Nanobody mutations against a Chloroflexota EthD family reductase

The target was an EthD family reductase from Chloroflexota, possibly a single domain of the full protein.

Target sequence: MSQFMVKFMILFAQPDQQDEFENIYNDFFALVERMPDITRRQVIDILGSPVGETGLFRILEVYFEDRPTMEAALRTKAGQEAGAELRRFKPGTFEMVFADVYEEEGGATADPKQTGS

Starting nanobody (VHH): QVQLVESGGGLVQPGGSLRLSCAASGFTSDYYSMGWFRQDPGKEREFVAALAALIGLTAYADSVKGRFTISRDNAKNTLYLQMNNPKPEDTAVYYCARTRTYNGRYDPEDFDYWGQGTQVTVSS

Here is the predicted structure of the unmutated complex.
């Protein structure tokens, strides 16, 4: 069965000063945690790139059941304050997008040991 | 089809006021950031103001802060630019545009649809 969700994503570039970045990020994330109806959150720290360096540092993904739910959460006081906190990051060092998500059934690789009966 | 139609331009006296409108059709703007840009004859397009999708953050070029206000009426699917205390250097063609992204830096190349523009002339 297919599953539909929505999310907002924030892609962060490598910061000039990581301690300054983390202070702002912690304040921002605390506000995101107060938003209602989040179904899933993922903080993705980038391991690297097969072609060497990458400009990506961190990705935050915040999931909701559907578009009206995400819209309502962003309109709450916590959502508006989280959005305003984005101005503390240096312009051009993050990108925020909204996305539909489709997750297809059967995405896992089959376990070979379960096929030997 | 996506359309952006600016209106409300014209001649205005220094120190007066003028309100530009941008009527959007073919999309509902909940997930798009919207912006106003302007272009003088012989120059490149210049950022004026923007309103981020859903989160509602506004941004202004330093040259217009405190004088211009961007807003949106979601029921009318219309973006506005209120121009108070205009100066002769604000004379330009004003364009409305949209983008799917918000990164705090409003580069024209990030905007995918543009209106045809409306002329604003501030008398000298």
């Amino acid at each position: 069965m297919s599953q539909f969700m929505v999310k907002f994503m924030i892609l962060f570039a490598q910061p000039d000063q990581q301690d300054e970045f983390e202070n702002i990020y912690n304040d921002f994330f605390a506000l995101v945690e107060r938003m209602p109806d989040i179904t899933r959150r993922q903080v993705i720290d980038i391991l690297g790139s097969p072609v060497g360096e990458t400009g990506l540092f961190r990705i935050l993904e915040v999931y909701f059941e559907d578009r009206p739910t995400m819209e309502a959460a962003l309109r709450t006081k916590a959502g508006q304050e989280a959005g305003a906190e984005l101005r503390r990051f240096k312009p051009g060092t993050f990108e925020m997008v909204f996305a539909d998500v489709y997750e297809e059934e059967g995405g896992a690789t089959a376990d070979p040991k379960q096929t030997g009966s | 089809q996506v359309q952006l139609v600016e209106s409300g331009g014209g001649l205005v006296q220094p120190g007066g006021s003028l309100r530009l409108s941008c009527a959007a059709s073919g999309f509902t703007s909940d997930y798009y950031s919207m912006g106003w840009f302007r272009q003088d004859p012989g120059k490149e397009r210049e950022f004026v103001a923007a309103l981020a999708a859903l989160i509602g953050l506004t941004a202004y070029a330093d040259s217009v802060k405190g004088r211009f206000t961007i807003s949106r009426d979601n029921a009318k699917n219309t973006l506005y630019l209120q121009m108070n205390n205009p100066k002769p250097e604000d004379t330009a063609v004003y364009y409305c545009a949209r983008t799917r992204t918000y990164n705090g830096r409003y580069d024209p190349e990030d905007f995918d649809y543009w209106g045809q523009g409306t002329q604003v002339t501030v008398s000298s």

The site on the target comprised a helical stretch from Arg67 to Arg87, a loop containing Pro91 and Gly92, and a strand from Phe94 to Phe98. The nanobody's CDR1 and CDR2 loops lay mainly against the helical part, and CDR3 ran along the loop and strand. Residues are numbered sequentially along each chain, without an antibody numbering scheme.

All structures and binding outcomes here were computed, and none was measured. Each mutant was made from and compared with the template, the best design up to that point. Mutations always refer to the nanobody.

1. Tyr31Asp, Ala53Ile and Asn103Ser together were predicted to weaken binding. The mutant could not be placed reliably on the target. In the template, CDR1 Tyr31 had rested against target Arg67, Met70, Glu71 and Phe98 and hydrogen-bonded to Glu71. Replacing that ring with a short acid near a glutamate was a plausible cause, though the other mutations may have contributed.

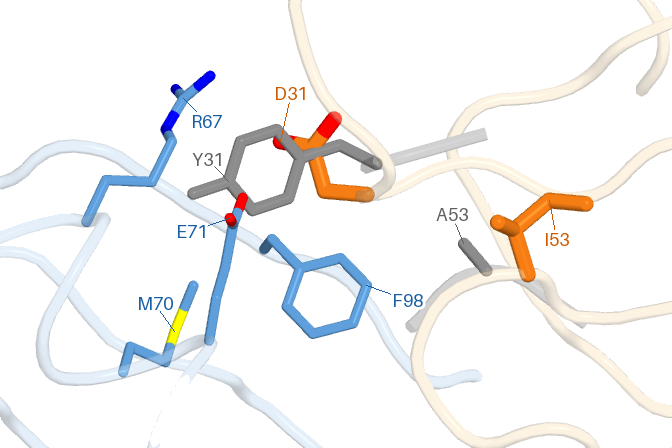
Tyr31Asp and Ala53Ile beside target Arg67, Met70, Glu71 and Phe98, with old side chains in gray, new ones in orange and target residues in blue. In every panel, a dashed line is a polar contact in that particular model; the text counts only contacts that most of the models share.

2. Gly56Pro was expected to enhance affinity and became the template. This CDR2 glycine had made no stable contact, whereas proline lay against target Gln80, Gly83 and Ala84. Its compact ring probably suited that shallow helical surface and may have stiffened the loop. The gain came despite nanobody Thr58 losing its backbone hydrogen bond to target Arg87, and Tyr102 its contact with target Leu86.

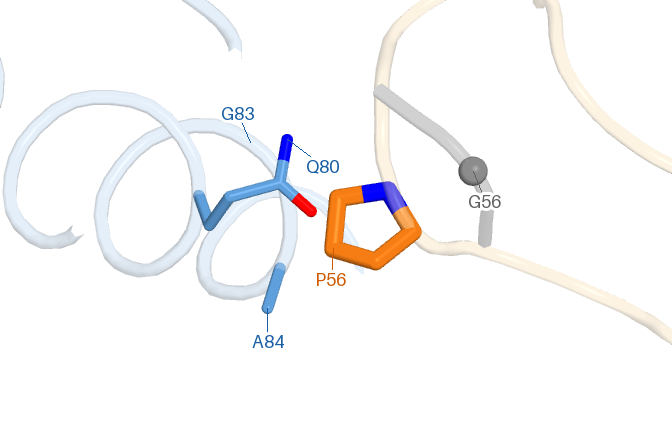
Gly56Pro with target Gln80, Gly83 and Ala84.

3. With Tyr31Ser, Ala53Arg and Ile55Val, the modelled interaction got much weaker. No dependable binding pose emerged. Serine removed the ring at position 31, valine shortened a side chain that had reached target Gly83 and Met96, and arginine added bulk and charge near target Phe98. Any of these could have been responsible.

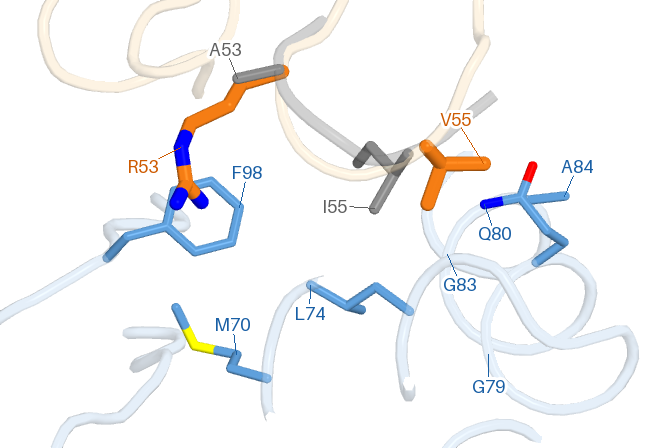
Ile55Val and Ala53Arg, laid onto the template's pose, with target residues including Leu74, Gly83 and Phe98.

4. Ala53Glu was predicted to be tolerated, with no real gain, and the template stayed. Like alanine, glutamate only grazed target Phe98, suggesting that this CDR2 position had room to spare. Nanobody Asp30 no longer sat close to the like-charged target Glu71, but this brought no net benefit.

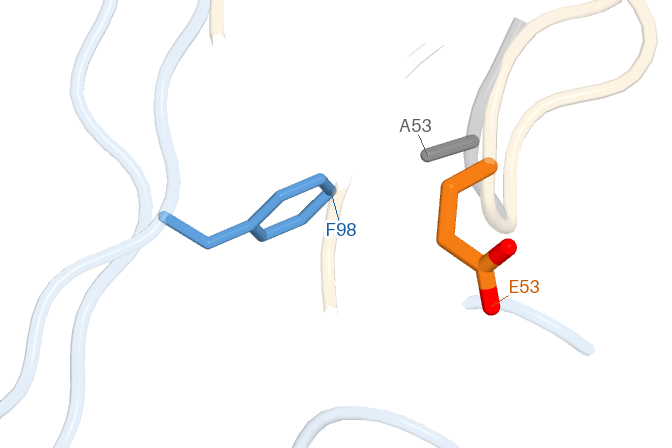
Ala53Glu beside target Phe98.

5. The mutant carrying Pro56Gln, Thr101Ile and Gly104Trp came out behind in the prediction. Its position on the target was uncertain. It gave up the proline on the helix and changed CDR3 Thr101, which had touched target Val97. It also put a large ring where glycine had skimmed target Pro91 and Phe94. Lost packing and crowding were both possible explanations.

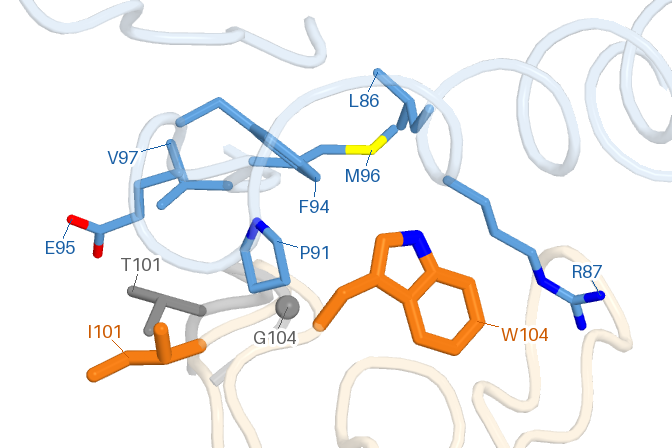
Gly104Trp and Thr101Ile with target residues including Pro91, Phe94 and Val97.

6. Ala53Ile with Tyr102Phe was predicted to strengthen binding, and both were carried forward. Ile53 had no lasting contact with the target. CDR3 residue 102 kept its backbone hydrogen bond to target Met96, while its ring shifted from target Phe94 to Met96 and Phe98, nonpolar surroundings that could suit the loss of a hydroxyl. Nanobody Asp30 gained a salt bridge to target Arg75, and Pro56 a backbone hydrogen bond to target Arg87. Nanobody Leu57 traded target Ala84 for Leu86, and Thr101 left target Val97. Neither mutation could be credited alone.

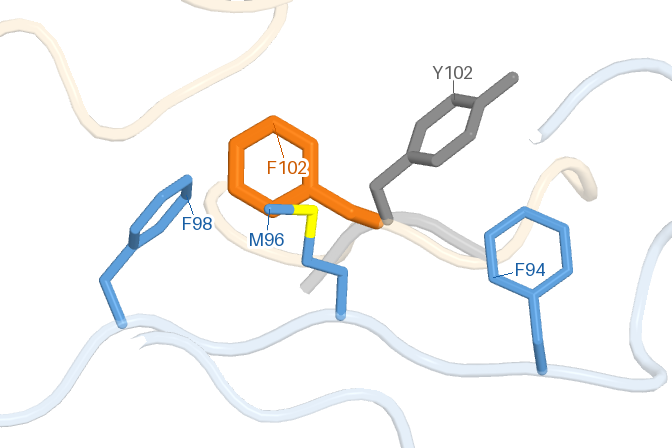
Tyr102Phe with target Phe94, Met96 and Phe98.

7. Arg100Lys left the predicted affinity about the same and was not kept. Neither side chain at this CDR3 position engaged the target consistently, and the positive charge was conserved, which probably explained the indifference.

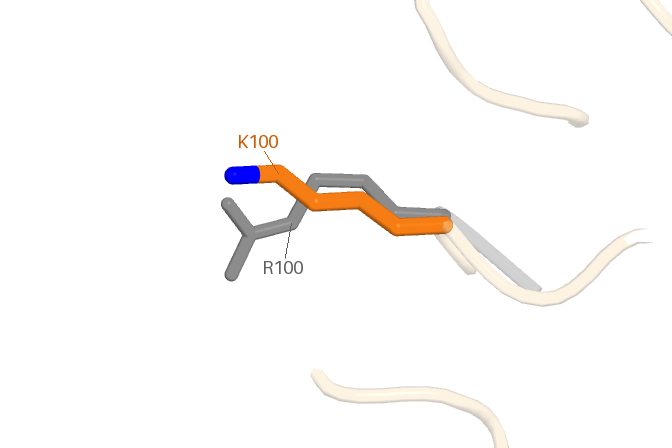
Arg100Lys, with no target residue near enough to be drawn.

8. Combining Ile55Met, Thr58Trp and Phe102Asp was predicted to be severely damaging. Met55 kept the contacts with target Gly83 and Met96 and added Leu74. Trp58 leaned on target Arg87, while nanobody Leu57 lost that contact. Asp102 retained the backbone hydrogen bond to target Met96 but lost the side-chain packing against Met96 and Phe98. A charge in place of a ring on this nonpolar patch was the likeliest cause, although it was not tested alone.

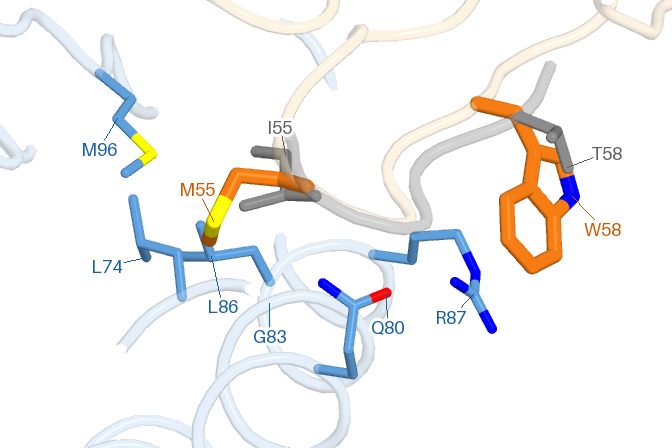
Ile55Met and Thr58Trp with target residues including Leu74, Gly83, Arg87 and Met96.

9. Pro56Gly plus Asn103Ser was expected to reduce affinity. Glycine only brushed target Gln80, losing proline's helix packing and the hydrogen bond to target Arg87. Ser103 preserved the backbone hydrogen bond to target Gly92 but no longer reached Glu95. The nanobody's Phe102 also slid back to target Phe94. The result agreed with the benefit of proline in mutant 2, though serine may have shared the cost.

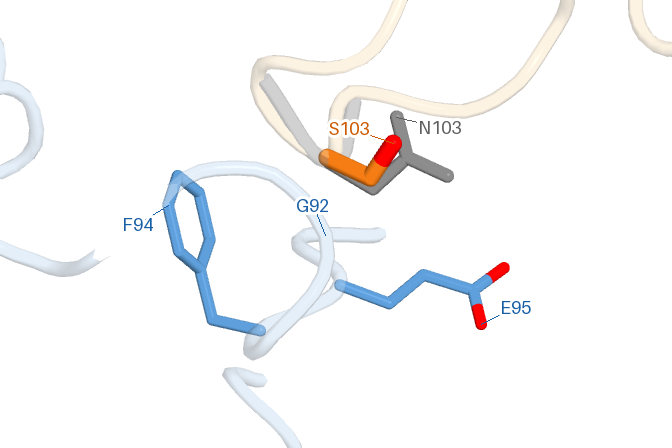
Asn103Ser with target Gly92, Phe94 and Glu95.

10. The modelled interaction got weaker with Ser33Asn. Neither residue at this CDR1 position made a persistent target contact, so the contacts did not explain the result. The larger side chain may have disturbed the nanobody's own loops.

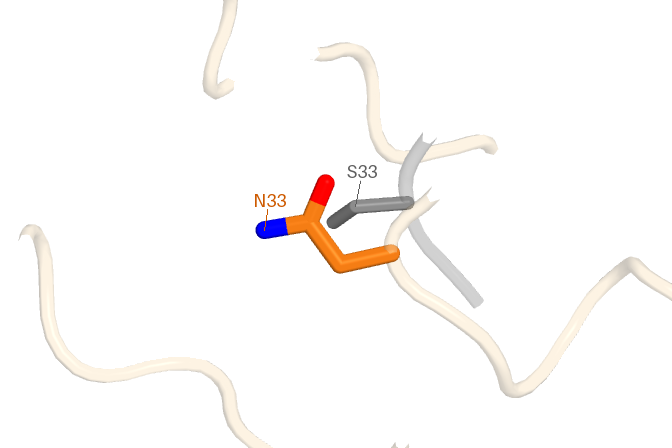
Ser33Asn, with no target residue within drawing range.

11. Leu57Asn came out behind in the prediction. The CDR2 leucine had covered target Leu86 and Arg87. Asparagine stayed against Arg87 and hydrogen-bonded to the backbone of target Gly83, but lost Leu86. Nanobody Pro56 also lost its hydrogen bond to target Arg87. The new polar bond apparently did not make up for these losses.

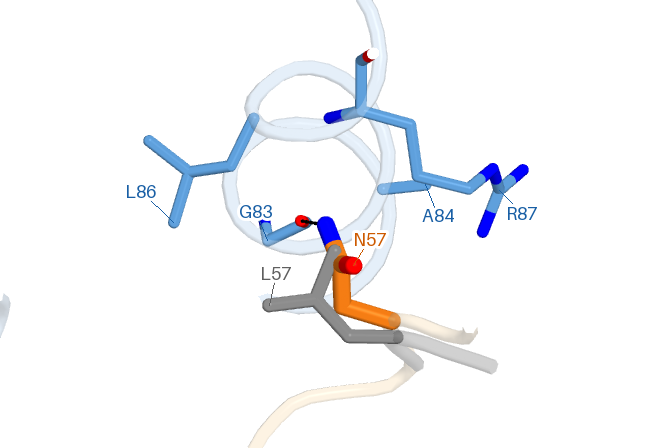
Leu57Asn with target Gly83, Ala84, Leu86 and Arg87.

12. Leu54Val was predicted to weaken binding. This CDR2 leucine had bridged target Glu71, Leu74 and Phe98, with a backbone hydrogen bond to Gln80, and valine kept only Phe98. Nanobody Asp30 lost its salt bridge, and Pro56 came away from target Gly83 and Ala84. Valine seemed too short to fill the space, unsettling its neighbors as well.

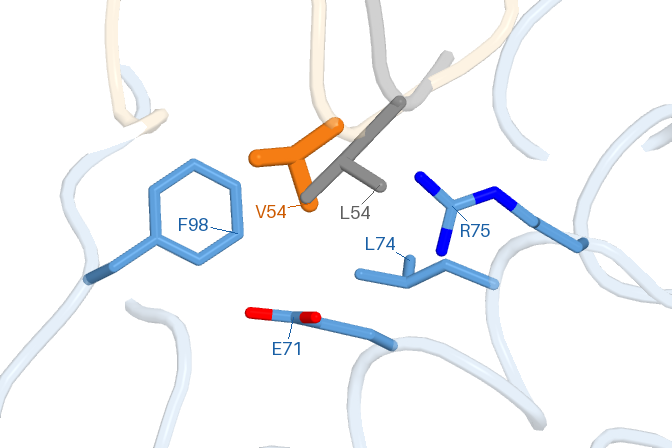
Leu54Val with target Glu71, Leu74, Arg75 and Phe98.

13. Tyr31Phe, Ala52Pro and Ile53Ala were jointly predicted to be advantageous, giving a new template. Phe31 kept all of tyrosine's packing without the hydrogen bond to target Glu71, suggesting that the ring mattered more than the hydroxyl. Pro52 made no stable contact but may have shaped CDR2, and the restored Ala53 lightly touched target Phe98. Nanobody Leu54, Leu57 and Thr101 gained target Arg75, Ala84 and Glu95, respectively. Nanobody Pro56 lost its hydrogen bond, and Phe102 now lay against target Leu86 and Phe94 instead of Met96 and Phe98. The gain could not be assigned to one mutation.

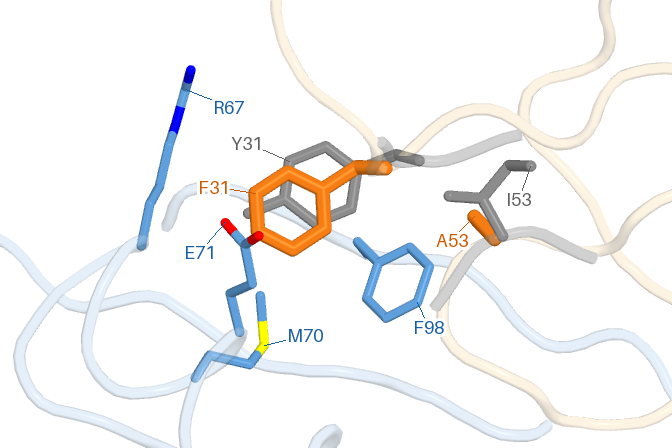
Tyr31Phe and Ile53Ala with target Arg67, Met70, Glu71 and Phe98.

14. Asp30Glu, Phe102Arg and Gly104Ser together were expected to reduce affinity sharply. The prediction did not settle on a trustworthy complex. As in mutant 8, a charged residue had replaced the ring at position 102, which suggested a shared cause. Lengthening the acid that paired with target Arg75, or adding a side chain near target Pro91 and Phe94, could also have hurt.

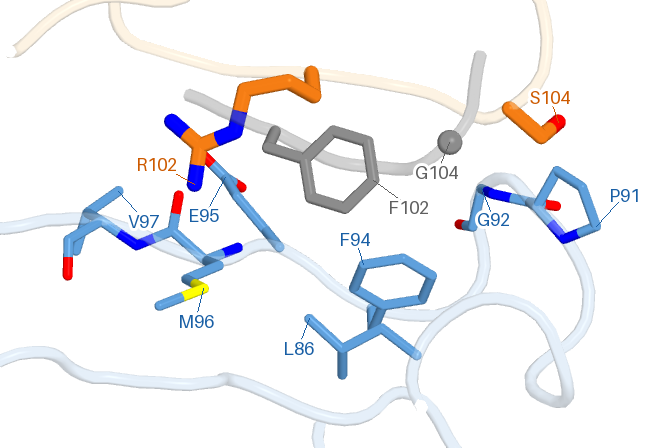
Phe102Arg and Gly104Ser, laid onto the template's pose, with target residues including Leu86, Pro91, Phe94 and Met96.

15. Leu54His was predicted to weaken binding greatly. No convincing pose remained. Leucine had nestled among target Glu71, Leu74, Arg75 and Phe98, and a flat, polar ring probably fitted that space poorly. Together with the valine result, this suggested that both shape and hydrophobicity mattered here.

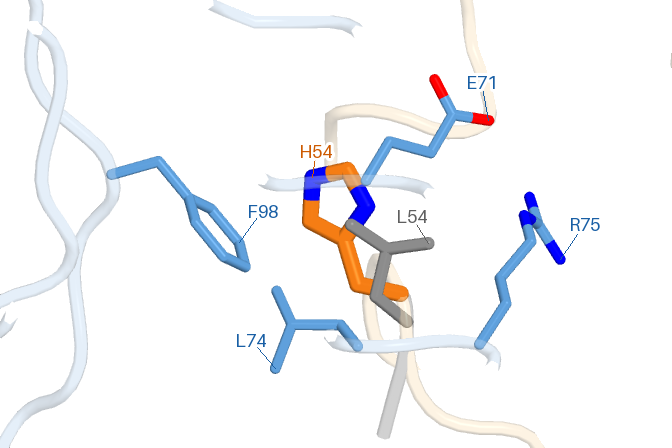
Leu54His, laid onto the template's pose, with target Glu71, Leu74, Arg75 and Phe98.

Mutant 13 was the best design overall, differing from the start by Tyr31Phe, Ala52Pro, Gly56Pro and Tyr102Phe. Its interface was modelled with confidence, and its predicted binding was far stronger than that of the starting nanobody.

Final sequence: QVQLVESGGGLVQPGGSLRLSCAASGFTSDFYSMGWFRQDPGKEREFVAALPALIPLTAYADSVKGRFTISRDNAKNTLYLQMNNPKPEDTAVYYCARTRTFNGRYDPEDFDYWGQGTQVTVSS

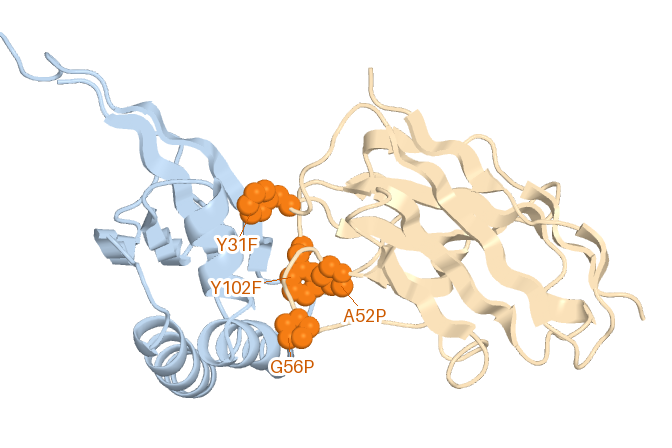
The final complex, with the target in pale blue, the nanobody in pale orange and side chains that differ from the start as orange spheres.

Overall, the predictions favored a largely hydrophobic CDR2 against the target's helices. The best-supported choices were leucine at nanobody position 54 against target Leu74 and Phe98, proline at 56 over target Gln80, Gly83 and Ala84, and leucine at 57 beside target Leu86 and Arg87. Nanobody Ile55 stayed against target Gly83 and Met96, though it was never changed alone.

On evidence from combined mutations, the predictions also favored aromatic rings at 31, against target Arg67, Met70, Glu71 and Phe98, and at 102, beside the target's strand. Phenylalanine served at both. Polar contacts completed the final interface: nanobody Asp30 paired with target Arg75, and the backbones of residues 102 and 103 hydrogen-bonded to target Met96 and Gly92. Positions 53 and 100 allowed some variation.

The predictions disfavored valine or histidine at 54, asparagine at 57 or 33, and the loss of Pro56. Small polar residues at 31, charges at 102 and replacements for Gly104 appeared only in combinations with weaker predicted binding, so these were suspect without being individually tested.